# Nanobody on Roseibium acylphosphatase: interface notes

The target is an acylphosphatase from *Roseibium* sp., a small enzyme that hydrolyses acyl phosphates. The sequence may be a single domain of the full protein. The binder is a nanobody of 122 residues. Both chains are numbered sequentially from their first residue.

Target sequence: MSEITTVHVVVEGRVQGVGYRGWCADAAVERRLSGWVRNLKSGAVEAIFSGPSDTVSDMLEHLWRGPAFARVRAVKPTPSDKVLTGEFEIRESA

Starting nanobody: QVQLVESGGGSVQAGGSLRLSCAASGSDFTILAGGWYRQAPGKQRELVAAIFEDGFILYADFVKGRFTISRDNAKNTVYLQMNSLKPEDTAVYYCKAYVQPLENPYDIDTYWGQGTQVTVSS

The predicted pose of the binder on its target:
Amino acid sequence: MSEITTVHVVVEGRVQGVGYRGWCADAAVERRLSGWVRNLKSGAVEAIFSGPSDTVSDMLEHLWRGPAFARVRAVKPTPSDKVLTGEFEIRESA
Amino acid sequence: QVQLVESGGGSVQAGGSLRLSCAASGSDFTILAGGWYRQAPGKQRELVAAIFEDGFILYADFVKGRFTISRDNAKNTVYLQMNSLKPEDTAVYYCKAYVQPLENPYDIDTYWGQGTQVTVSS
């Protein structure tokens, strides 16, 4: 059984106003990941994912696709020592 | 199209080292994520390590500091340095690349190598 891996990520590009947060949450729920996603004032999308390392790795790849009309320019992950549980959430913009 | 060629596999005694290489050839592209997976007989293919476009790295728990993944963007090559090898590491190792073509950046796709055998004897 894989230990829980948590990764914080910032996604840059044309990623707000194109349904990215909803698309991201749906993908995370499908993968049974915990965490959250939100918009940032910079125009980026911020997320955190907790789950098995192979599942988190797959999610990080998937973030490059985005929904229709999204234009992902960068996916910037960093490690986190937090362990998140429960349902994946869409959080208020920051 | 992109082709992945693995090399560096072989047989070693427990405690030994091997360095795997995965060279990507083809049209101009960016490797968004590179990775190594392994599959032992009777088991499912499992992640060993992944390295992302900005250099972020994930390792499977069983690696425990023994392996190091790296990439050379100029050569479109991903490496896996495997140290302190154990008989449990015996498997076929597959390179994976998640690739964005430069001329068709929306045509992102996954490519797999043919696999290279790693055998660690006690």
């Amino acid at each position: 059984m894989s230990e829980i891996t948590t990764v914080h990520v910032v996604v840059e590009g044309r990623v707000q106003g194109v349904g990215y947060r909803g698309w991201c949450a749906d993908a995370a729920v499908e993968r049974r990941l915990s965490g959250w996603v939100r918009n940032l004032k910079s125009g980026a999308v911020e997320a955190i994912f907790s789950g098995p390392s192979d599942t988190v790795s797959d999610m990080l790849e998937h973030l490059w696709r985005g929904p229709a009309f999204a234009r992902v320019r960068a996916v910037k992950p960093t490690p986190s020592d937090k362990v998140l549980t429960g349902e994946f959430e869409i959080r208020e913009s920051a | 199209q992109v082709q992945l060629v693995e090399s560096g596999g072989g047989s070693v005694q427990a405690g030994g080292s091997l360095r795997l290489s995965c060279a990507a050839s083809g049209s101009d592209f960016t490797i968004l994520a590179g990775g190594w997976y392994r599959q032992a007989p009777g088991k499912q293919r499992e992640l060993v390590a992944a390295i992302f476009e900005d250099g972020f790295i994930l390792y499977a728990d069983f690696v425990k500091g023994r392996f190091t993944i790296s990439r050379d963007n100029a050569k479109n090559t991903v490496y896996l340095q495997m140290n302190s090898l154990k008989p449990e590491d015996t498997a076929v190792y597959y390179c994976k690349a998640y690739v964005q073509p430069l001329e068709n950046p929306y045509d992102i796709d996954t490519y797999w190598g043919q696999g290279t055998q790693v055998t660690v004897s006690s």

Structures and binding effects alike are computed by a prediction model; none of them has been measured.

## The site

The nanobody sits over a helical stretch of the target (S53 to R65), the strand residues K76 to P79, and the loop at the N-terminus. The surface is mixed. L60, W64, V7 and P77 offer nonpolar contact, E61 carries a negative charge, and R65 and R71 carry positive ones.

In the starting model, CDR1 places L32 against W64 and A33 against E61. In CDR2, F52 covers S57 and L60, F56 reaches V7, L60, P77, T78 and P79, and L58 rests on S57. The framework adds L47 against D54, and D61, whose side chain hydrogen-bonds to the backbone of E3 despite the like charge of that residue. In CDR3, K96 forms a salt bridge with E61. Y98 lies on E61, hydrogen-bonds to its backbone, and also hydrogen-bonds to R65. Y106 contacts and hydrogen-bonds to R71, while I108 covers W64 and makes a hydrogen bond to R65 through its own backbone.

## Trial 1: V99T

V99 is in CDR3, between residues that contact the target, but has no steady contact of its own. The replacement swaps a nonpolar side chain for a polar one of similar size.

The change is predicted to be helpful, so V99T is carried forward. T99 still touches nothing on the target. The one difference at the interface is that the binder's I108 now also lies against R65. An indirect effect through the loop is possible, but the contacts do not establish it.

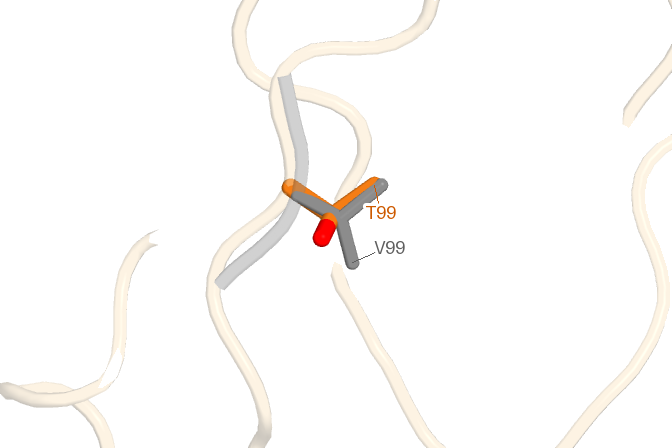
Close-up of V99T, with the old side chain in gray and the new one in orange; target residues would be blue, but none is close enough to be drawn. In every panel, a dashed line is a polar contact in that particular model; some don't hold up in repeat predictions, and the text doesn't count them.

## Trial 2: D54N/D107A

D54, in CDR2, only grazes V75, K76 and P77 of the target. D107, in CDR3, has no steady contact. Both replacements remove a negative charge, one keeping a polar side chain and the other leaving a small nonpolar one.

Computed binding goes up, and both replacements join the best design so far. N54 now rests on P77 and its side chain hydrogen-bonds to the backbone there, while A107 remains without contact. A neutral amide probably suits this spot better than a charged group, though the trial does not separate the two replacements.

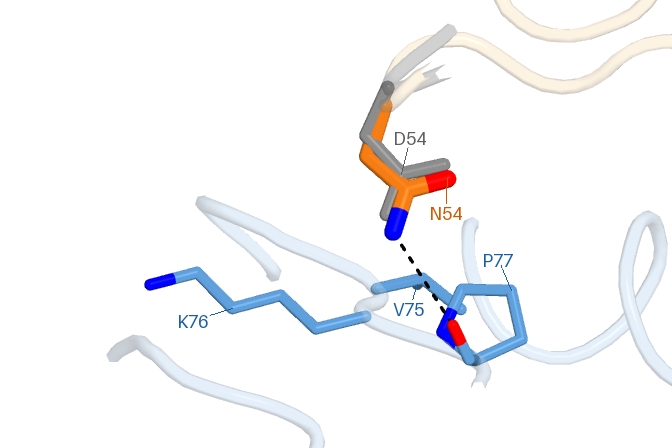
Close-up of D54N near V75, K76 and P77 of the target.

## Trial 3: F52A/F56L

Both residues are CDR2 phenylalanines. F52 covers S57 and L60 on the target helix; F56 spans V7, L60 and the P77 to P79 strand. Alanine removes most of the first side chain, and leucine replaces the second aromatic ring with a smaller nonpolar group.

The pair is predicted to be very harmful and is not kept. The model no longer gives a dependable placement, so no new contacts can be read. Lost nonpolar surface is a likely cause, but the shares of F52A and F56L remain unknown.

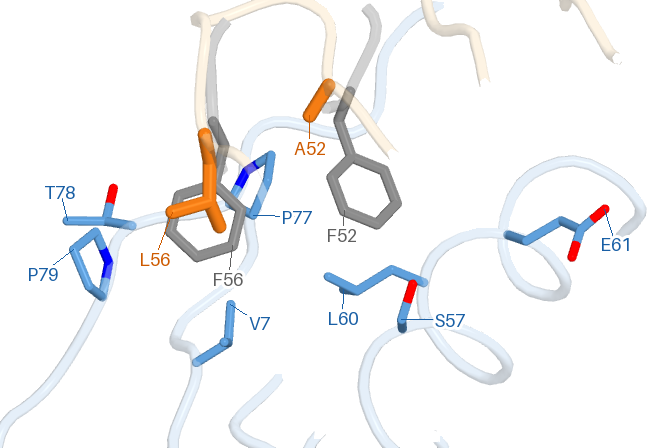
Close-up of F56L and F52A, with V7, S57, L60, E61, P77, T78 and P79 of the target.

## Trial 4: F52Y/Y59F

F52 is still the residue over S57 and L60. Y59, also in CDR2, just brushes S53. One replacement adds a hydroxyl group and the other removes one.

The modelled interaction gets much weaker, and the best design so far stays unchanged. Y52 gains a hydrogen bond to S57 and contact with P77, and keeps L60; F59 still only brushes S53. Elsewhere, A33 loses E61, F56 loses L60, and Y98 loses its hydrogen bond to R65. The new polar contact apparently does not repay those losses, although the two replacements are not tested apart.

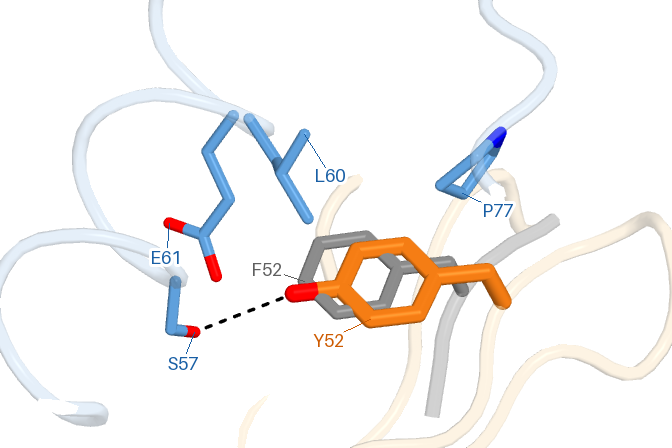
Close-up of F52Y, with S57, L60, E61 and P77 of the target.

## Trial 5: L58Y/Y98Q

L58, in CDR2, lies against V56 and S57. Y98, in CDR3, covers E61 and W64 and hydrogen-bonds both to the backbone of E61 and to R65. The replacements put a larger, aromatic side chain at 58 and a non-aromatic polar one at 98.

A large predicted loss follows, and neither replacement is retained. The binding pose becomes too uncertain to interpret. Glutamine offers less nonpolar cover for W64, which may contribute, but L58Y could equally be responsible.

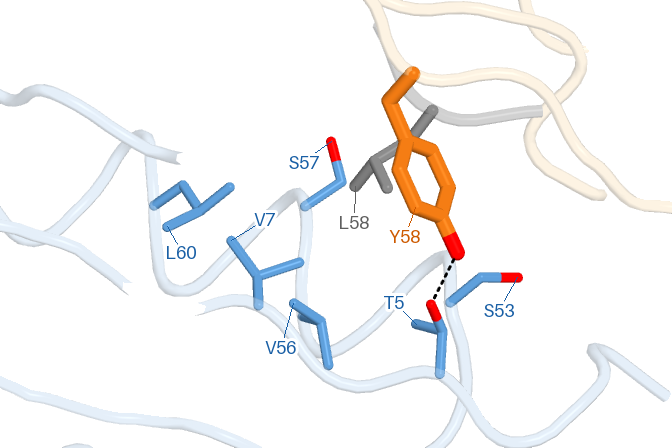
Close-up of L58Y, with T5, V7, S53, V56, S57 and L60 of the target.

## Trial 6: N54M

N54, carried since Trial 2, rests on P77 and hydrogen-bonds to its backbone. Methionine is longer and nonpolar, so it could still offer contact to the proline.

Computed binding drops sharply, and N54 stays. The model finds no dependable arrangement for M54. Methionine's side chain cannot replace the amide's hydrogen bond, a plausible reason for the loss. Since this is a single replacement, the harm belongs to position 54.

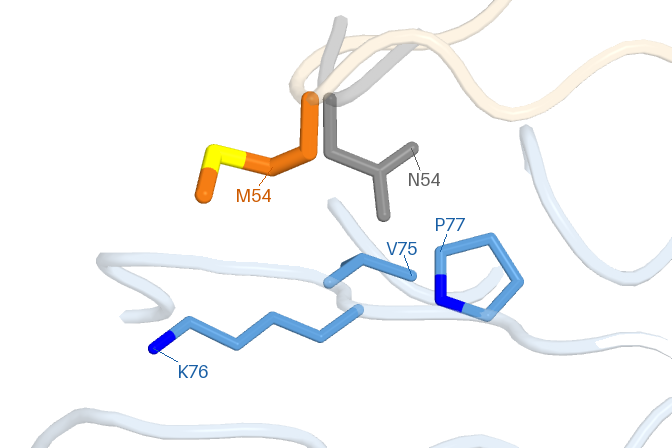
Close-up of N54M, with V75, K76 and P77 of the target.

## Trial 7: F56Y/Y106A

F56 still spans V7, L60, P77, T78 and P79. Y106, in CDR3, contacts R71 and hydrogen-bonds to it. Here the first residue gains a hydroxyl group while the second loses its ring and its hydroxyl group.

The combination is predicted to be strongly harmful, so both original residues remain. Y56 keeps most of its contacts but leaves L60, and A106 no longer reaches R71. F52 gains P77, yet D61 loses its hydrogen bond to E3, Y98 loses the one to R65, and I108 moves off R65. The disruption is broad, and this trial alone cannot assign it to either replacement.

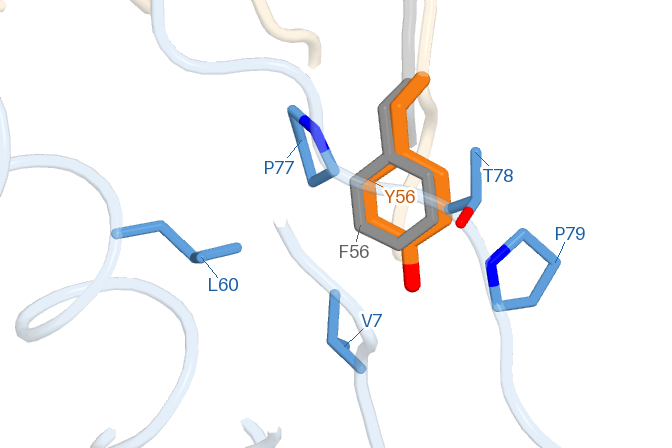
Close-up of F56Y from the F56Y/Y106A trial, with V7, L60, P77, T78 and P79 of the target.

## Trial 8: K96M/Y98W

K96 forms a salt bridge with E61. Y98, its CDR3 neighbour, covers E61 and W64 and has its two hydrogen bonds. Methionine removes the positive charge; tryptophan keeps an aromatic side chain but makes it larger.

Again the modelled interaction gets far weaker, and the best design so far is kept. The new side chains have no trustworthy placement. Leaving E61 without its opposite charge is a reasonable explanation, but the part played by Y98W is unresolved.

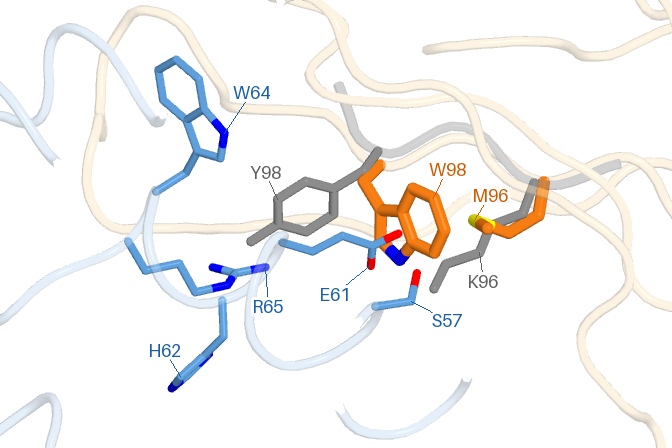
Close-up of Y98W and K96M, laid onto the earlier design's pose, with S57, E61, H62, W64 and R65 of the target.

## Trial 9: L32V/F56E

L32, in CDR1, sits against W64, and F56 holds its nonpolar patch. Valine trims the first side chain slightly. Glutamate places a negative charge where the second had an aromatic ring.

The outcome is a large predicted loss, and neither replacement is carried forward. No reliable pose emerges. A charge among V7, L60 and the prolines is chemically a poor match and may be the main problem, although L32V is present too.

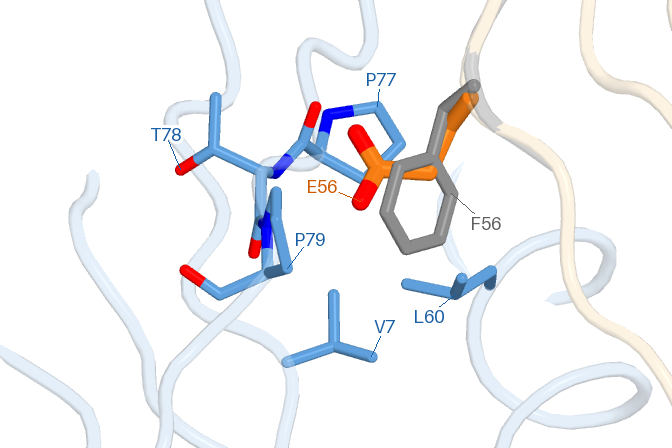
Close-up of F56E, laid onto the earlier design's pose, with V7, L60, P77, T78 and P79 of the target.

## Trial 10: F56Y

This replacement appeared earlier beside Y106A; now it stands alone. The only direct change is a hydroxyl group added to the ring that contacts V7, L60, P77, T78 and P79.

Even alone, F56Y is predicted to be very harmful, and F56 stays. Y56 touches the same five target residues. However, Y106 loses its hydrogen bond to R71 and I108 loses contact with R65. The added polar group may fit poorly in this largely nonpolar patch; the contact list does not fully explain so large a drop.

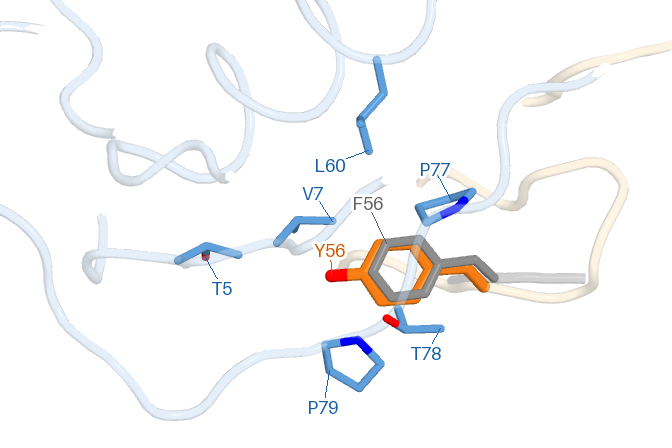
Close-up of F56Y as a single replacement, with T5, V7, L60, P77, T78 and P79 of the target.

## Trial 11: F56G/D109I

Glycine removes the F56 side chain altogether. D109, in CDR3, only skims R65, and isoleucine exchanges its negative charge for nonpolar bulk.

Computed binding falls heavily, leaving the best design so far in place. The model offers no settled pose for the pair. Loss of the whole ring at 56 is a likely contributor, but D109I cannot be cleared or blamed.

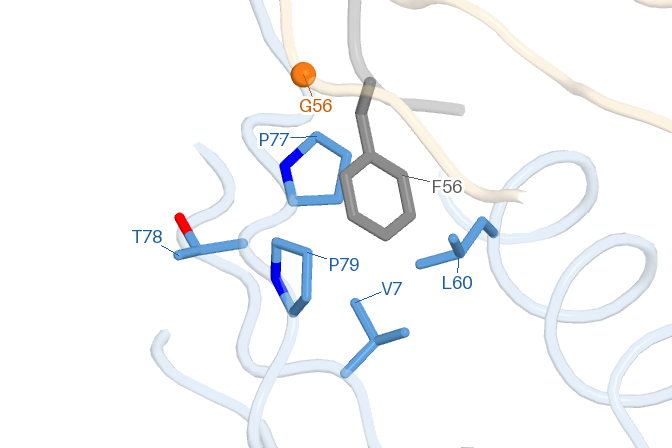
Close-up of F56G, with V7, L60, P77, T78 and P79 of the target.

## Trial 12: L32V/I108D

L32 contacts W64. I108 covers W64 and R65 and also hydrogen-bonds to R65 through its backbone. Valine remains nonpolar, whereas aspartate brings a negative charge close to a positive one.

The pair is predicted to be very harmful and is dropped. V32 still reaches W64, but D108 only skims R65 and no longer covers W64. N54 loses contact with P77, and Y98 loses both hydrogen bonds. Aspartate likely cannot replace isoleucine's nonpolar cover, though the trial does not isolate it.

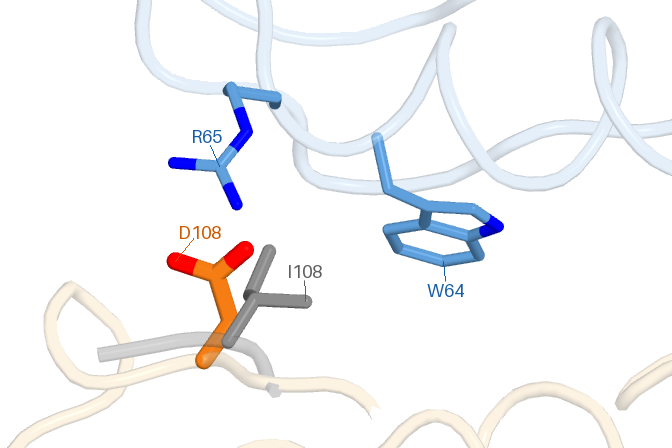
Close-up of I108D, with W64 and R65 of the target.

## Trial 13: F52W/I108E

F52 rests on S57 and L60, and I108 on W64 and R65. Tryptophan enlarges the aromatic group at 52; glutamate tests a longer acidic side chain at 108.

The modelled interaction weakens greatly, and both original residues stay. No dependable contacts can be read for either newcomer. Extra bulk at 52 and charge at 108 are both possible causes.

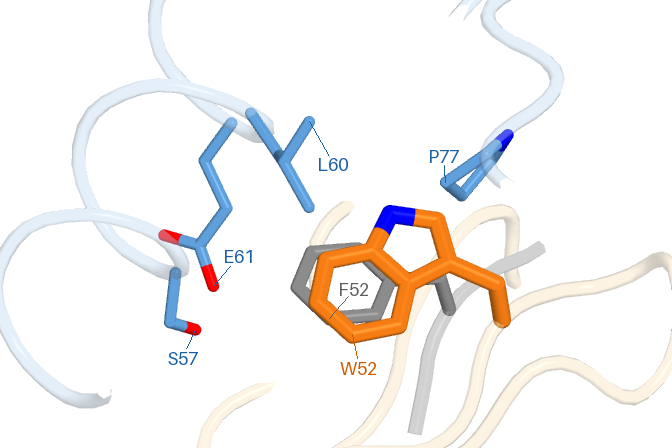
Close-up of F52W, with S57, L60, E61 and P77 of the target.

## Trial 14: Y98L/D109N

Y98 covers E61 and W64 and hydrogen-bonds to the backbone of E61 and to R65. D109 barely meets R65. Leucine gives up the ring and both hydrogen bonds; asparagine removes the negative charge.

The pair is predicted to be helpful, and both replacements are carried forward. L98 still covers E61 and W64, while N109 has no steady contact. F52 gains P77, but Y106 loses its hydrogen bond to R71. Retained nonpolar cover on W64 may matter more than the lost polar contacts, with the credit still shared between the two replacements.

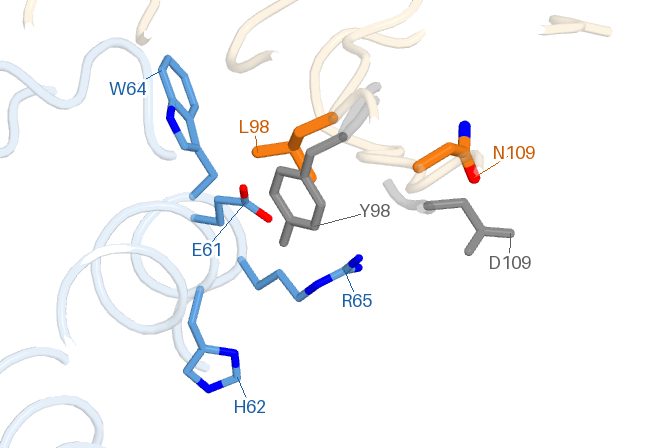
Close-up of Y98L and D109N, with E61, H62, W64 and R65 of the target.

## Trial 15: Y106P

In the best design so far, Y106 still lies against R71 but no longer hydrogen-bonds to it. Proline is smaller and lacks the aromatic ring.

Predicted binding is essentially unchanged, and Y106 is kept. P106 has no steady contact, and A33 loses E61. The contact with R71 therefore seems to contribute little in this background.

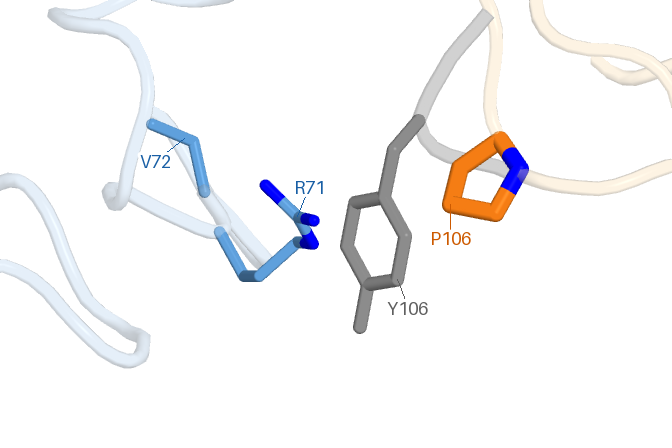
Close-up of Y106P, with R71 and V72 of the target.

## Trial 16: D28G

D28, in CDR1, has no steady contact with the target. Glycine removes its charge and its side chain.

The replacement is predicted to be harmless but brings no gain, so D28 remains. G28 also touches nothing, which fits the flat result.

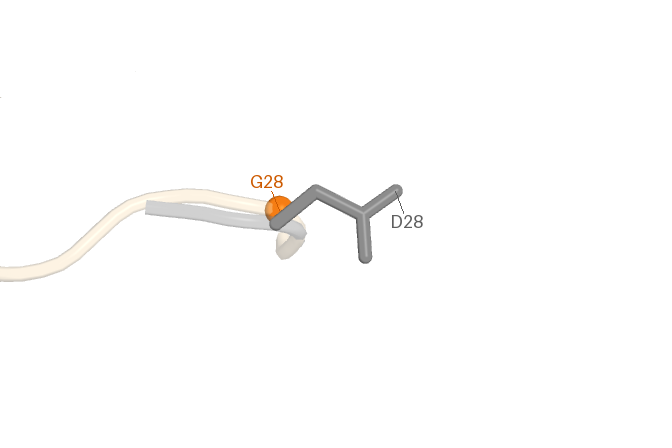
Close-up of D28G, where no target residue is close enough to be drawn.

## The final design

The overall best is the design reached in Trial 14, combining V99T, D54N, D107A, Y98L and D109N. It is predicted to bind far better than the starting nanobody, and its modelled interface is confident.

Final nanobody: QVQLVESGGGSVQAGGSLRLSCAASGSDFTILAGGWYRQAPGKQRELVAAIFENGFILYADFVKGRFTISRDNAKNTVYLQMNSLKPEDTAVYYCKALTQPLENPYAINTYWGQGTQVTVSS

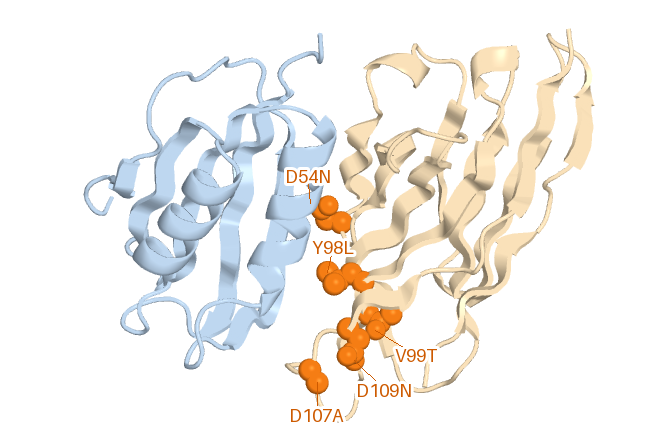
The whole final complex, with the target in pale blue, the binder in pale orange, and the side chains that differ from the start as orange spheres.

## What this target wants from a binder

The predictions favor phenylalanine at 56, against V7, L60 and P77 to P79. Tyrosine alone is strongly unfavorable there, and leucine, glutamate and glycine all fail in combinations. Phenylalanine also looks best at 52, over S57 and L60, but alanine, tyrosine and tryptophan were each tried alongside another replacement.

At 54, a small neutral amide that can hydrogen-bond to the backbone of P77 is favored; methionine is clearly not. Near W64, nonpolar side chains are the safer choice. Leucine at 98 belongs to a helpful pair, while the losing pairs with acids at 108 advise against charge there. Valine at 32 can still reach W64, but its own effect is unknown. A lysine at 96 is worth keeping opposite E61, although its removal was tested only together with Y98W.

Position 106 appears tolerant once leucine occupies 98, and position 28 appears tolerant too. V99T shows that a residue without target contact can still matter in the prediction. The general advice is to preserve the nonpolar CDR2 contacts, match the charge of E61, and avoid trading either for an extra hydrogen bond without checking the rest of the interface.